Q: The target is a DUF2442 domain-containing protein from Cytophagales, possibly a single domain of it.

Target sequence: MKYERIPHITQILKVEPFKVTCLWNTGEVRVKEFEEDLKQWKADDYEMLLSLIDYDTFRYVSVGETGTLQWVNVPVTFTFDGETRTEPLDLDPIVLYETSKPLSAYRLVPVEEAA

Starting nanobody, numbered sequentially: QVQLQESGGGLVQAGGSLRLSCAASGITISNKLMAWYRQTPGKQRERIAIISLKGTLFYVDSVKGRFTISRDDAKNTMYLQMNSLIPEDTAVYYCNLNPNPWIRGGRFWGRGTQVTVSS

Folding the sequences together gives this model.
């Protein structure tokens, strides 16, 4: 039986409008593009995630203690064992891993070609 | 009403095996991110085995090669086959289903089943 180690993010390498490039414990550099996810979250009315539609909110993403993307500027309130807690919004690293793409999947554009 | 119910826990000697079951009602488990967690007293719950949305299986290092997560969509039941058990595997085991896989809120948990491994 084939199985995988649980992936987690070790470092954010770059943050761009709705795109985050991360180094993972797998040794991979992967790019997560959020544009389609943001459209889906808006269509599904996922209220906790809708703050991320604003890039001035999105761009403050960081790596949380659990090795995932978190937004300390987006507090989320939930109930656990009858107690209300408020914590930074964070995303499941499994979902981030499987919906991201390796950097090698992107076409490199030489600097001179950008004109 | 969504409910998750674990079964199959108990006392077993080191080197033994157990098979845990998590029966779901009120929600279909196919195409959902699901996981087994375990918790020892005084520690936070640890996610130890996962079936991802794409059906990929993930495990923490401490259980790789010994534990196998699976599910049977027709029975709406998830399983954890636990082989070569060691005393460090003693914990309460919880099944978990998150209908919104992106975030923690809205997750469903079972009540847990105790696994005790004697030396």
């Amino acid at each position: 039986m084939k199985y995988e180690r649980i992936p987690h993010i070790t470092q954010i390498l770059k943050v761009e409008p709705f795109k985050v490039t991360c180094l993972w414990n797998t040794g991979e550099v992967r790019v997560k593009e959020f544009e389609e996810d943001l459209k889906q979250w808006k269509a599904d009315d996922y209220e906790m995630l809708l703050s991320l539609i604003d890039y001035d909110t999105f761009r403050y993403v960081s790596v949380g203690e659990t090795g995932t993307l978190q937004w300390v500027n987006v507090p989320v309130t939930f109930t656990f064992d009858g107690e209300t807690r408020t914590e930074p919004l964070d995303l499941d690293p499994i979902v981030l891993y499987e919906t991201s793409k390796p950097l090698s999947a992107y076409r490199l554009v030489p600097v001179e070609e950008a004109a | 009403q969504v409910q998750l119910q674990e079964s199959g826990g108990g006392l077993v000697q080191a080197g033994g095996s157990l098979r845990l079951s998590c029966a779901a009602s009120g929600i279909t488990i196919s195409n959902k991110l699901m996981a087994w967690y375990r918790q020892t007293p005084g520690k936070q719950r640890e996610r130890i085995a996962i079936i991802s949305l794409k059906g990929t299986l993930f495990y923490v290092d401490s259980v790789k090669g010994r534990f196998t997560i699976s599910r049977d969509d027709a029975k709406n039941t998830m399983y954890l086959q636990m082989n070569s058990l060691i005393p460090e595997d003693t914990a309460v085991y919880y099944c978990n289903l998150n209908p919104n896989p992106w975030i923690r809120g809205g997750r469903f948990w079972g009540r847990g089943t105790q696994v005790t491994v004697s030396s």

A: All structures and binding outcomes here come from computation, not measurement.

Q: What's the verdict on histidine in place of the binder's Lys54, with alanine in place of Trp102?

A: Unfavourable, with weaker predicted binding. In CDR3, Trp102 lies against target Lys32, Asp37, Trp41, Leu91 and Val95, and its backbone bonds to Asp92. Alanine keeps only Trp41. In CDR2, His54 loses lysine's hydrogen bond to the backbone of target Glu98. Losing the large ring probably matters most.

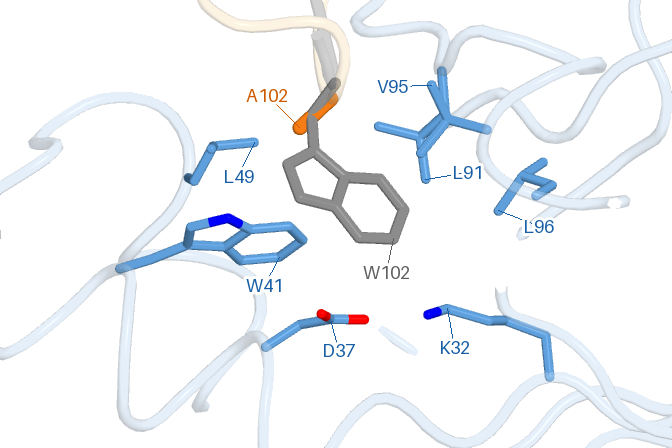
Alanine replaces Trp102 near target Trp41, Leu91 and Val95, with the old side chain gray, the new orange and target residues blue. Throughout, dashed lines are the polar contacts of just the one model drawn; the text follows the consensus of the predictions, so the two can differ.

Q: Any binding benefit from tryptophan in place of Leu33 and arginine in place of Leu53?

A: None. The pair is a large predicted liability, and no reliable complex emerges. Leu33 in CDR1 rests on target Ile94, while Leu53 in CDR2 grazes Glu98. Tryptophan may be too bulky there, but either mutation could be responsible.

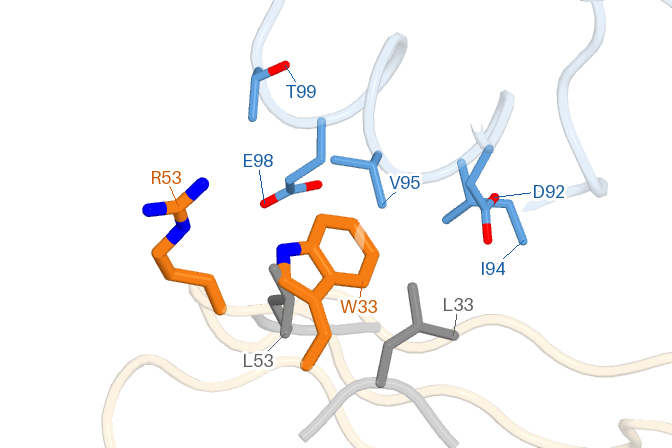
Trp33 and Arg53 are shown with target Ile94, Val95 and Glu98.

Q: Rate tyrosine in place of Leu53 plus arginine in place of Leu57: helps, hurts or neutral?

A: Hurts, by prediction. Tyr53 finds no stable contact. Further along CDR2, Leu57's backbone bond to target Glu4 disappears, and arginine only brushes Tyr3 and Glu4. That may loosen the hold on the target's N-terminal stretch.

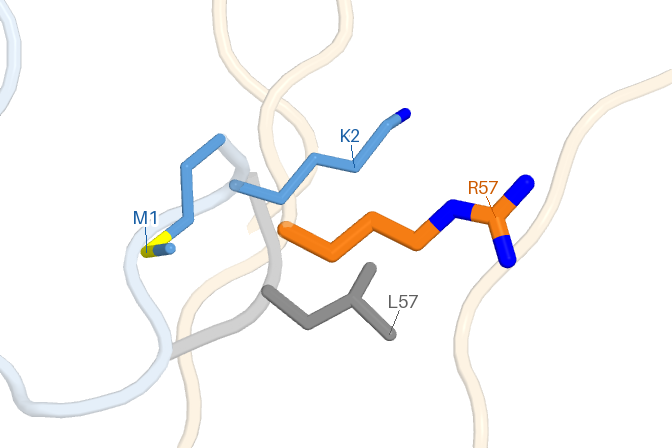
Arginine replaces Leu57 near target Met1 and Lys2.

Q: How do histidine in place of Ser52 and leucine in place of Pro101 affect binding strength?

A: Predicted strength falls sharply, leaving no trustworthy pose. Ser52 in CDR2 hydrogen-bonds to target Glu98, in a spot that may not fit a ring. Pro101 scarcely meets target Asp92 and Val95, but could be shaping CDR3.

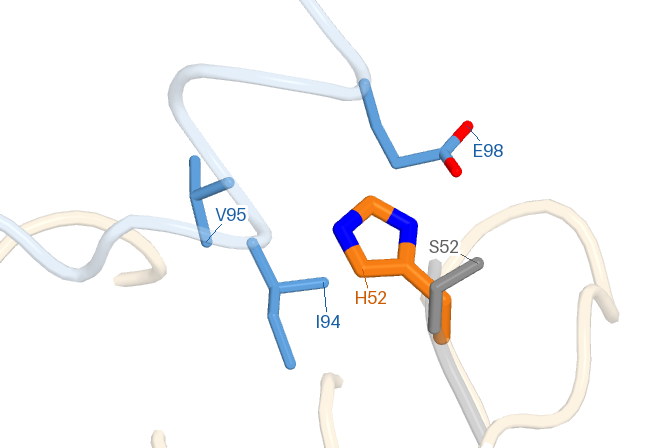
Histidine replaces Ser52 near target Ile94, Val95 and Glu98.

Q: With valine in place of Ile103 and lysine in place of Arg104, is this a better binder than the incumbent?

A: No, they're predicted to be on par. The shorter Val103 gives up most of isoleucine's packing with target Met48 and Leu49. Lys104 keeps the salt bridge to target Asp90, drops the one to Glu87, and reaches Thr66, Asp92 and Pro93. These CDR3 changes may offset each other. The starting design remains the incumbent.

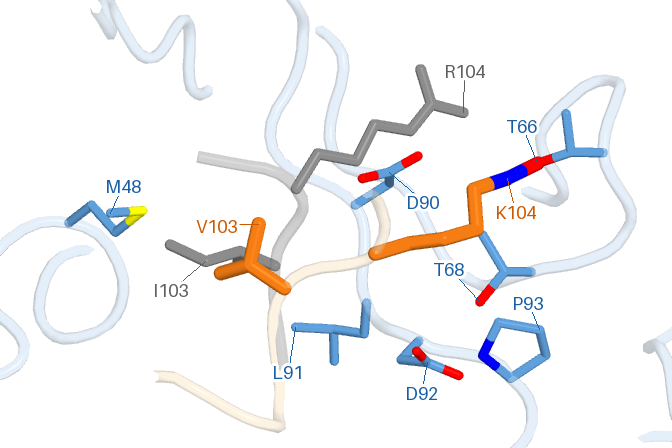
Val103 and Lys104 are shown near target Met48, Thr66 and Asp90, with the old binder laid onto the new pose.

Q: I'm thinking about arginine in place of Ser52 and methionine in place of Asn100. Worth it?

A: Probably not; binding is predicted to fall steeply, with no dependable pose. Arginine's charge might seem to suit target Glu98, but its length may prevent the close bond serine makes. Replacing Asn100, which touches target Tyr46 from CDR3, could also contribute.

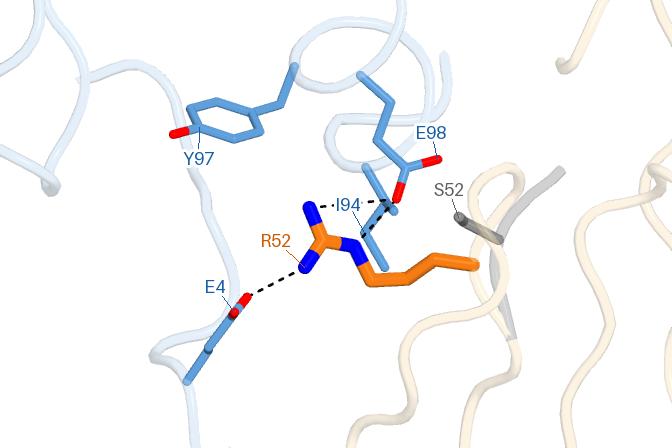
Arginine replaces Ser52 near target Glu4, Tyr97 and Glu98.

Q: What's the verdict on leucine in place of Asn98 and proline in place of Asn100?

A: Favourable: predicted binding improves. Binder Asn98 has no lasting contact, whereas leucine meets target Asp92. Pro100 trades packing against target Tyr46 for a backbone hydrogen bond to it, and may stiffen CDR3. Binder Leu53 also reaches target Val95. Credit can't be divided, and both mutations enter the incumbent.

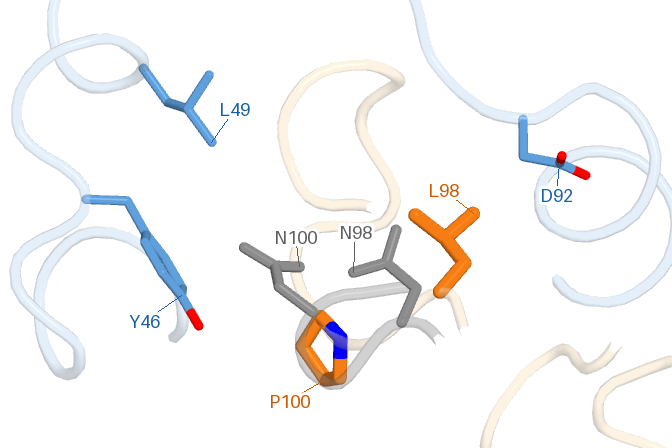
Leu98 and Pro100 are shown with target Tyr46, Leu49 and Asp92.

Q: Any benefit from valine in place of Ile50 and tyrosine in place of Arg104?

A: No predicted benefit, no harm. Val50 in CDR2 still covers target Ile94. Tyr104 forfeits the salt bridges to target Glu87 and Asp90, yet keeps the backbone bond and packing with Asp90, suggesting the charge is dispensable. The incumbent stays.

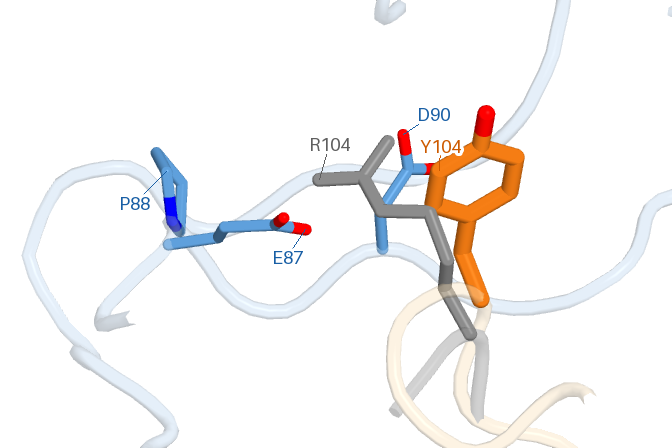
Tyrosine replaces Arg104 near target Glu87, Pro88 and Asp90.

Q: Rate threonine in place of Tyr59 together with threonine in place of Pro101.

A: Hurts badly, in the prediction. Tyr59 in CDR2 leans on target Tyr3, which the smaller threonine hardly reaches. In the incumbent, Pro101 nestles against target Trp41, Tyr46 and Leu49; threonine loses Trp41. Both mutations put a polar group where a ring meets an aromatic surface, a plausible cost.

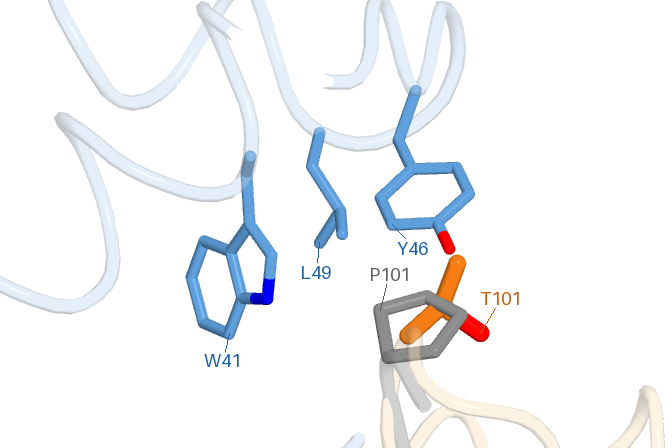
Threonine replaces Pro101 near target Trp41, Tyr46 and Leu49.

Q: What impact do alanine in place of Ser52 and arginine in place of Pro100 have?

A: Modelled binding strength decreases greatly. Alanine touches target Glu98 but has no hydroxyl to bond with it. Arg100 touches target Tyr46 without proline's backbone bond, and neighbouring Pro101 loses its packing, perhaps because the loop rearranges.

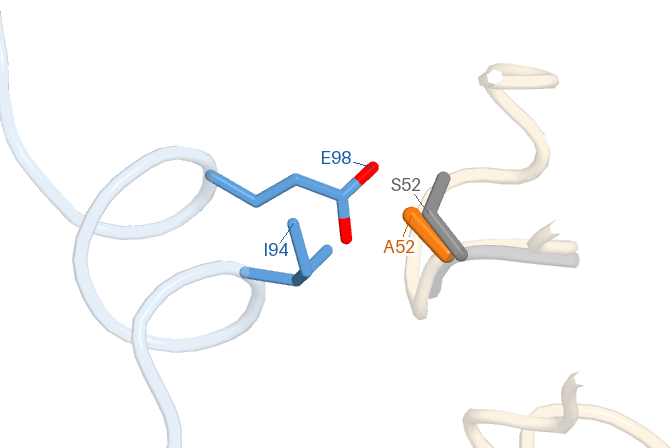
Alanine replaces Ser52 near target Ile94 and Glu98.

Q: Does the version with alanine in place of Gly105 and serine in place of Arg107 beat the incumbent?

A: Yes, it's the better predicted binder. In CDR3, glycine only skims target Phe78, while alanine's methyl group settles against the ring. Ser107 gives up arginine's salt bridge to target Asp92, which binder Leu33 now touches. The added packing may outweigh the lost bridge, though neither mutation is tested alone. Both carry forward.

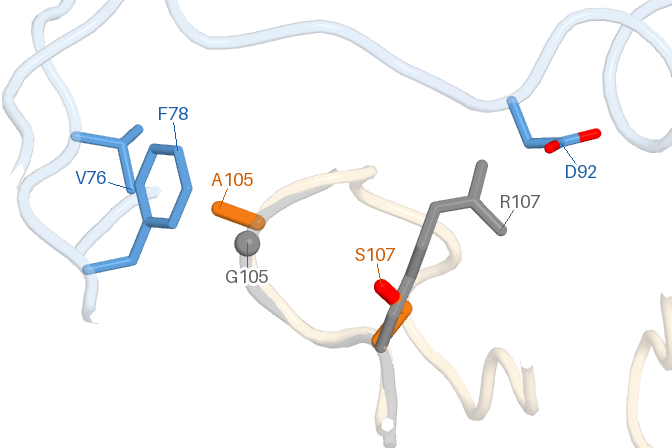
Ala105 and Ser107 are shown with target Val76, Phe78 and Asp92.

Q: Is it worth trying tryptophan in place of Ile50 and asparagine in place of Ser52?

A: Probably not; a large drop in binding is expected. Trp50 still contacts target Ile6 and Ile94, but the binder shifts position, possibly to accommodate its bulk. Asn52 touches target Glu98 without serine's hydrogen bond.

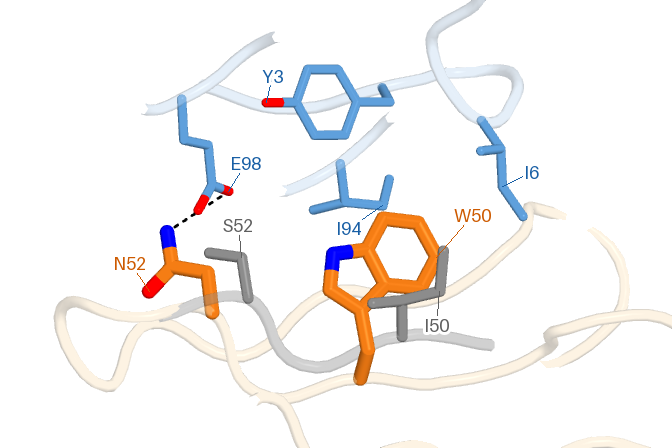
Trp50 and Asn52 are shown with target Ile6, Ile94 and Glu98.

Q: And the verdict on leucine in place of Lys54 with proline in place of Ala105?

A: Unfavourable, with weaker binding predicted. Leu54 cannot make lysine's bond to the backbone of target Glu98. Pro105 keeps target Phe78 and adds Glu87, but binder Arg104 loses its bridge to Glu87, and framework Arg45 leaves target Phe80 and Asp81. Proline may distort this edge of the interface.

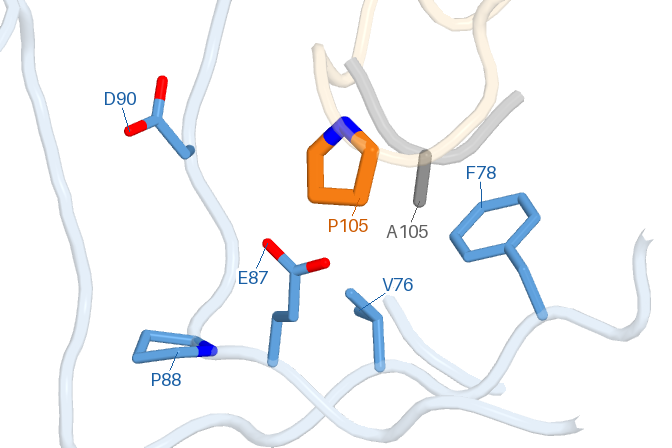
Proline replaces Ala105 near target Phe78, Glu87 and Asp90.

Q: Any gain from valine in place of Tyr59 and tyrosine in place of Arg104?

A: None. It's a predicted liability. Val59 retains the packing with target Tyr3 and the backbone bond to Glu4. Tyr104 again loses its salt bridges, and binder Arg45 loses target Phe80 and Asp81. Tyr104 is tolerated in an earlier pairing, which casts some suspicion on valine, although its contacts don't show why.

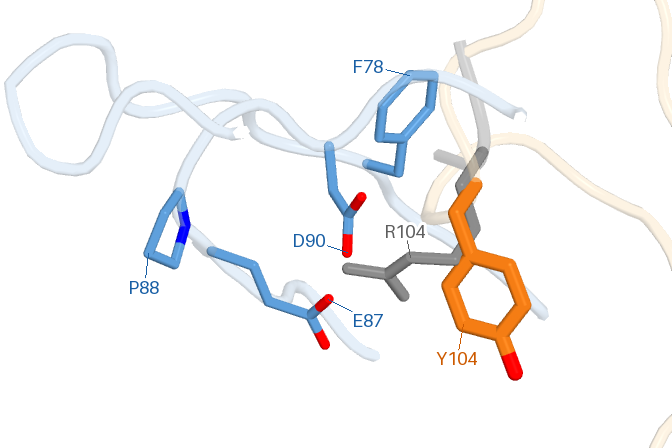
Tyrosine replaces Arg104 near target Phe78, Glu87 and Asp90.

Q: Isoleucine in place of Tyr59, glutamate in place of Pro101: helps, hurts or neutral?

A: Hurts, as modelled. Ile59 preserves the contacts with target Tyr3 and Glu4. Glu101 loses target Trp41 and brings a charge up against Tyr46 and Leu49, a largely nonpolar patch that probably suits proline better.

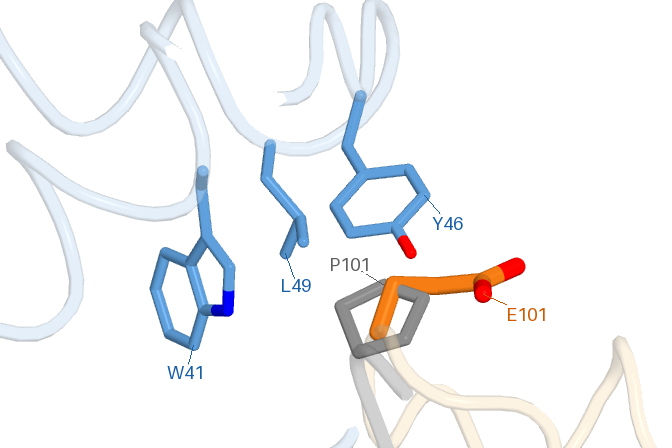
Glutamate replaces Pro101 near target Trp41, Tyr46 and Leu49.

Q: What do alanine in place of Lys54 and leucine in place of Tyr59 do to binding strength?

A: Predicted strength is about the same, so the incumbent stays. Ala54 all but leaves target Glu98, suggesting that lysine's bond is not essential. Leu59 keeps the contacts with target Tyr3 and Glu4. It may fit better than threonine, valine or isoleucine, which branch next to the backbone, but their partner mutations cloud the comparison.

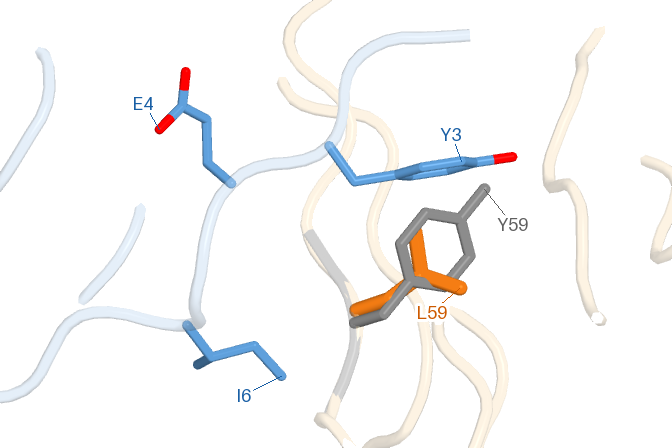
Leucine replaces Tyr59 near target Tyr3, Glu4 and Ile6.

Q: Which design comes out best overall?

A: The one carrying Leu98, Pro100, Ala105 and Ser107. Its interface is confidently modelled, and it is predicted to bind far better than the start.

Final sequence: QVQLQESGGGLVQAGGSLRLSCAASGITISNKLMAWYRQTPGKQRERIAIISLKGTLFYVDSVKGRFTISRDDAKNTMYLQMNSLIPEDTAVYYCNLLPPPWIRAGSFWGRGTQVTVSS

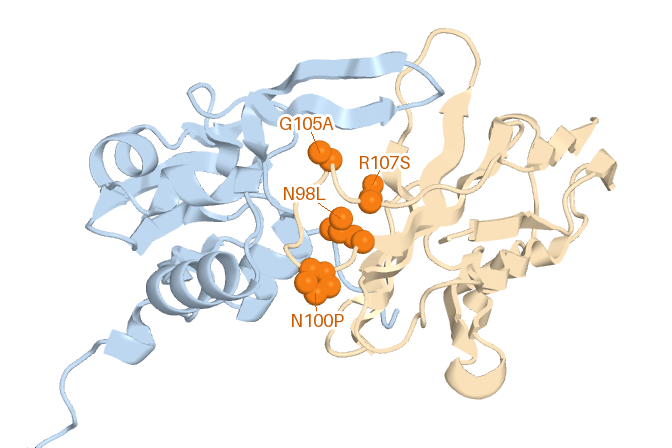
The final complex shows the target in pale blue, the binder in pale orange and the side chains that differ from the start as orange spheres.

Q: What does this target want from a binder?

A: The predictions favour a snug fit around the target helix bearing Ile94, Val95 and Glu98. That means medium-sized hydrophobic residues at binder positions 33 and 50, Phe58 alongside, and the small hydroxyls of Ser52 and Thr56 bonding to Glu98. Tyrosine or leucine at 59 holds target Tyr3 and Glu4.

In CDR3, they favour Leu98 by target Asp92, prolines at 100 and 101 by the Tyr46 patch, a large aromatic at 102 against Val95, and a small nonpolar residue at 105 against Phe78. The charges at binder positions 54, 104 and 107 look negotiable.

They disfavour replacing Ser52 or Pro101, putting tryptophan at 33 or 50, and using threonine, valine or isoleucine at 59. Because the mutations come in pairs, each single-position preference remains an inference.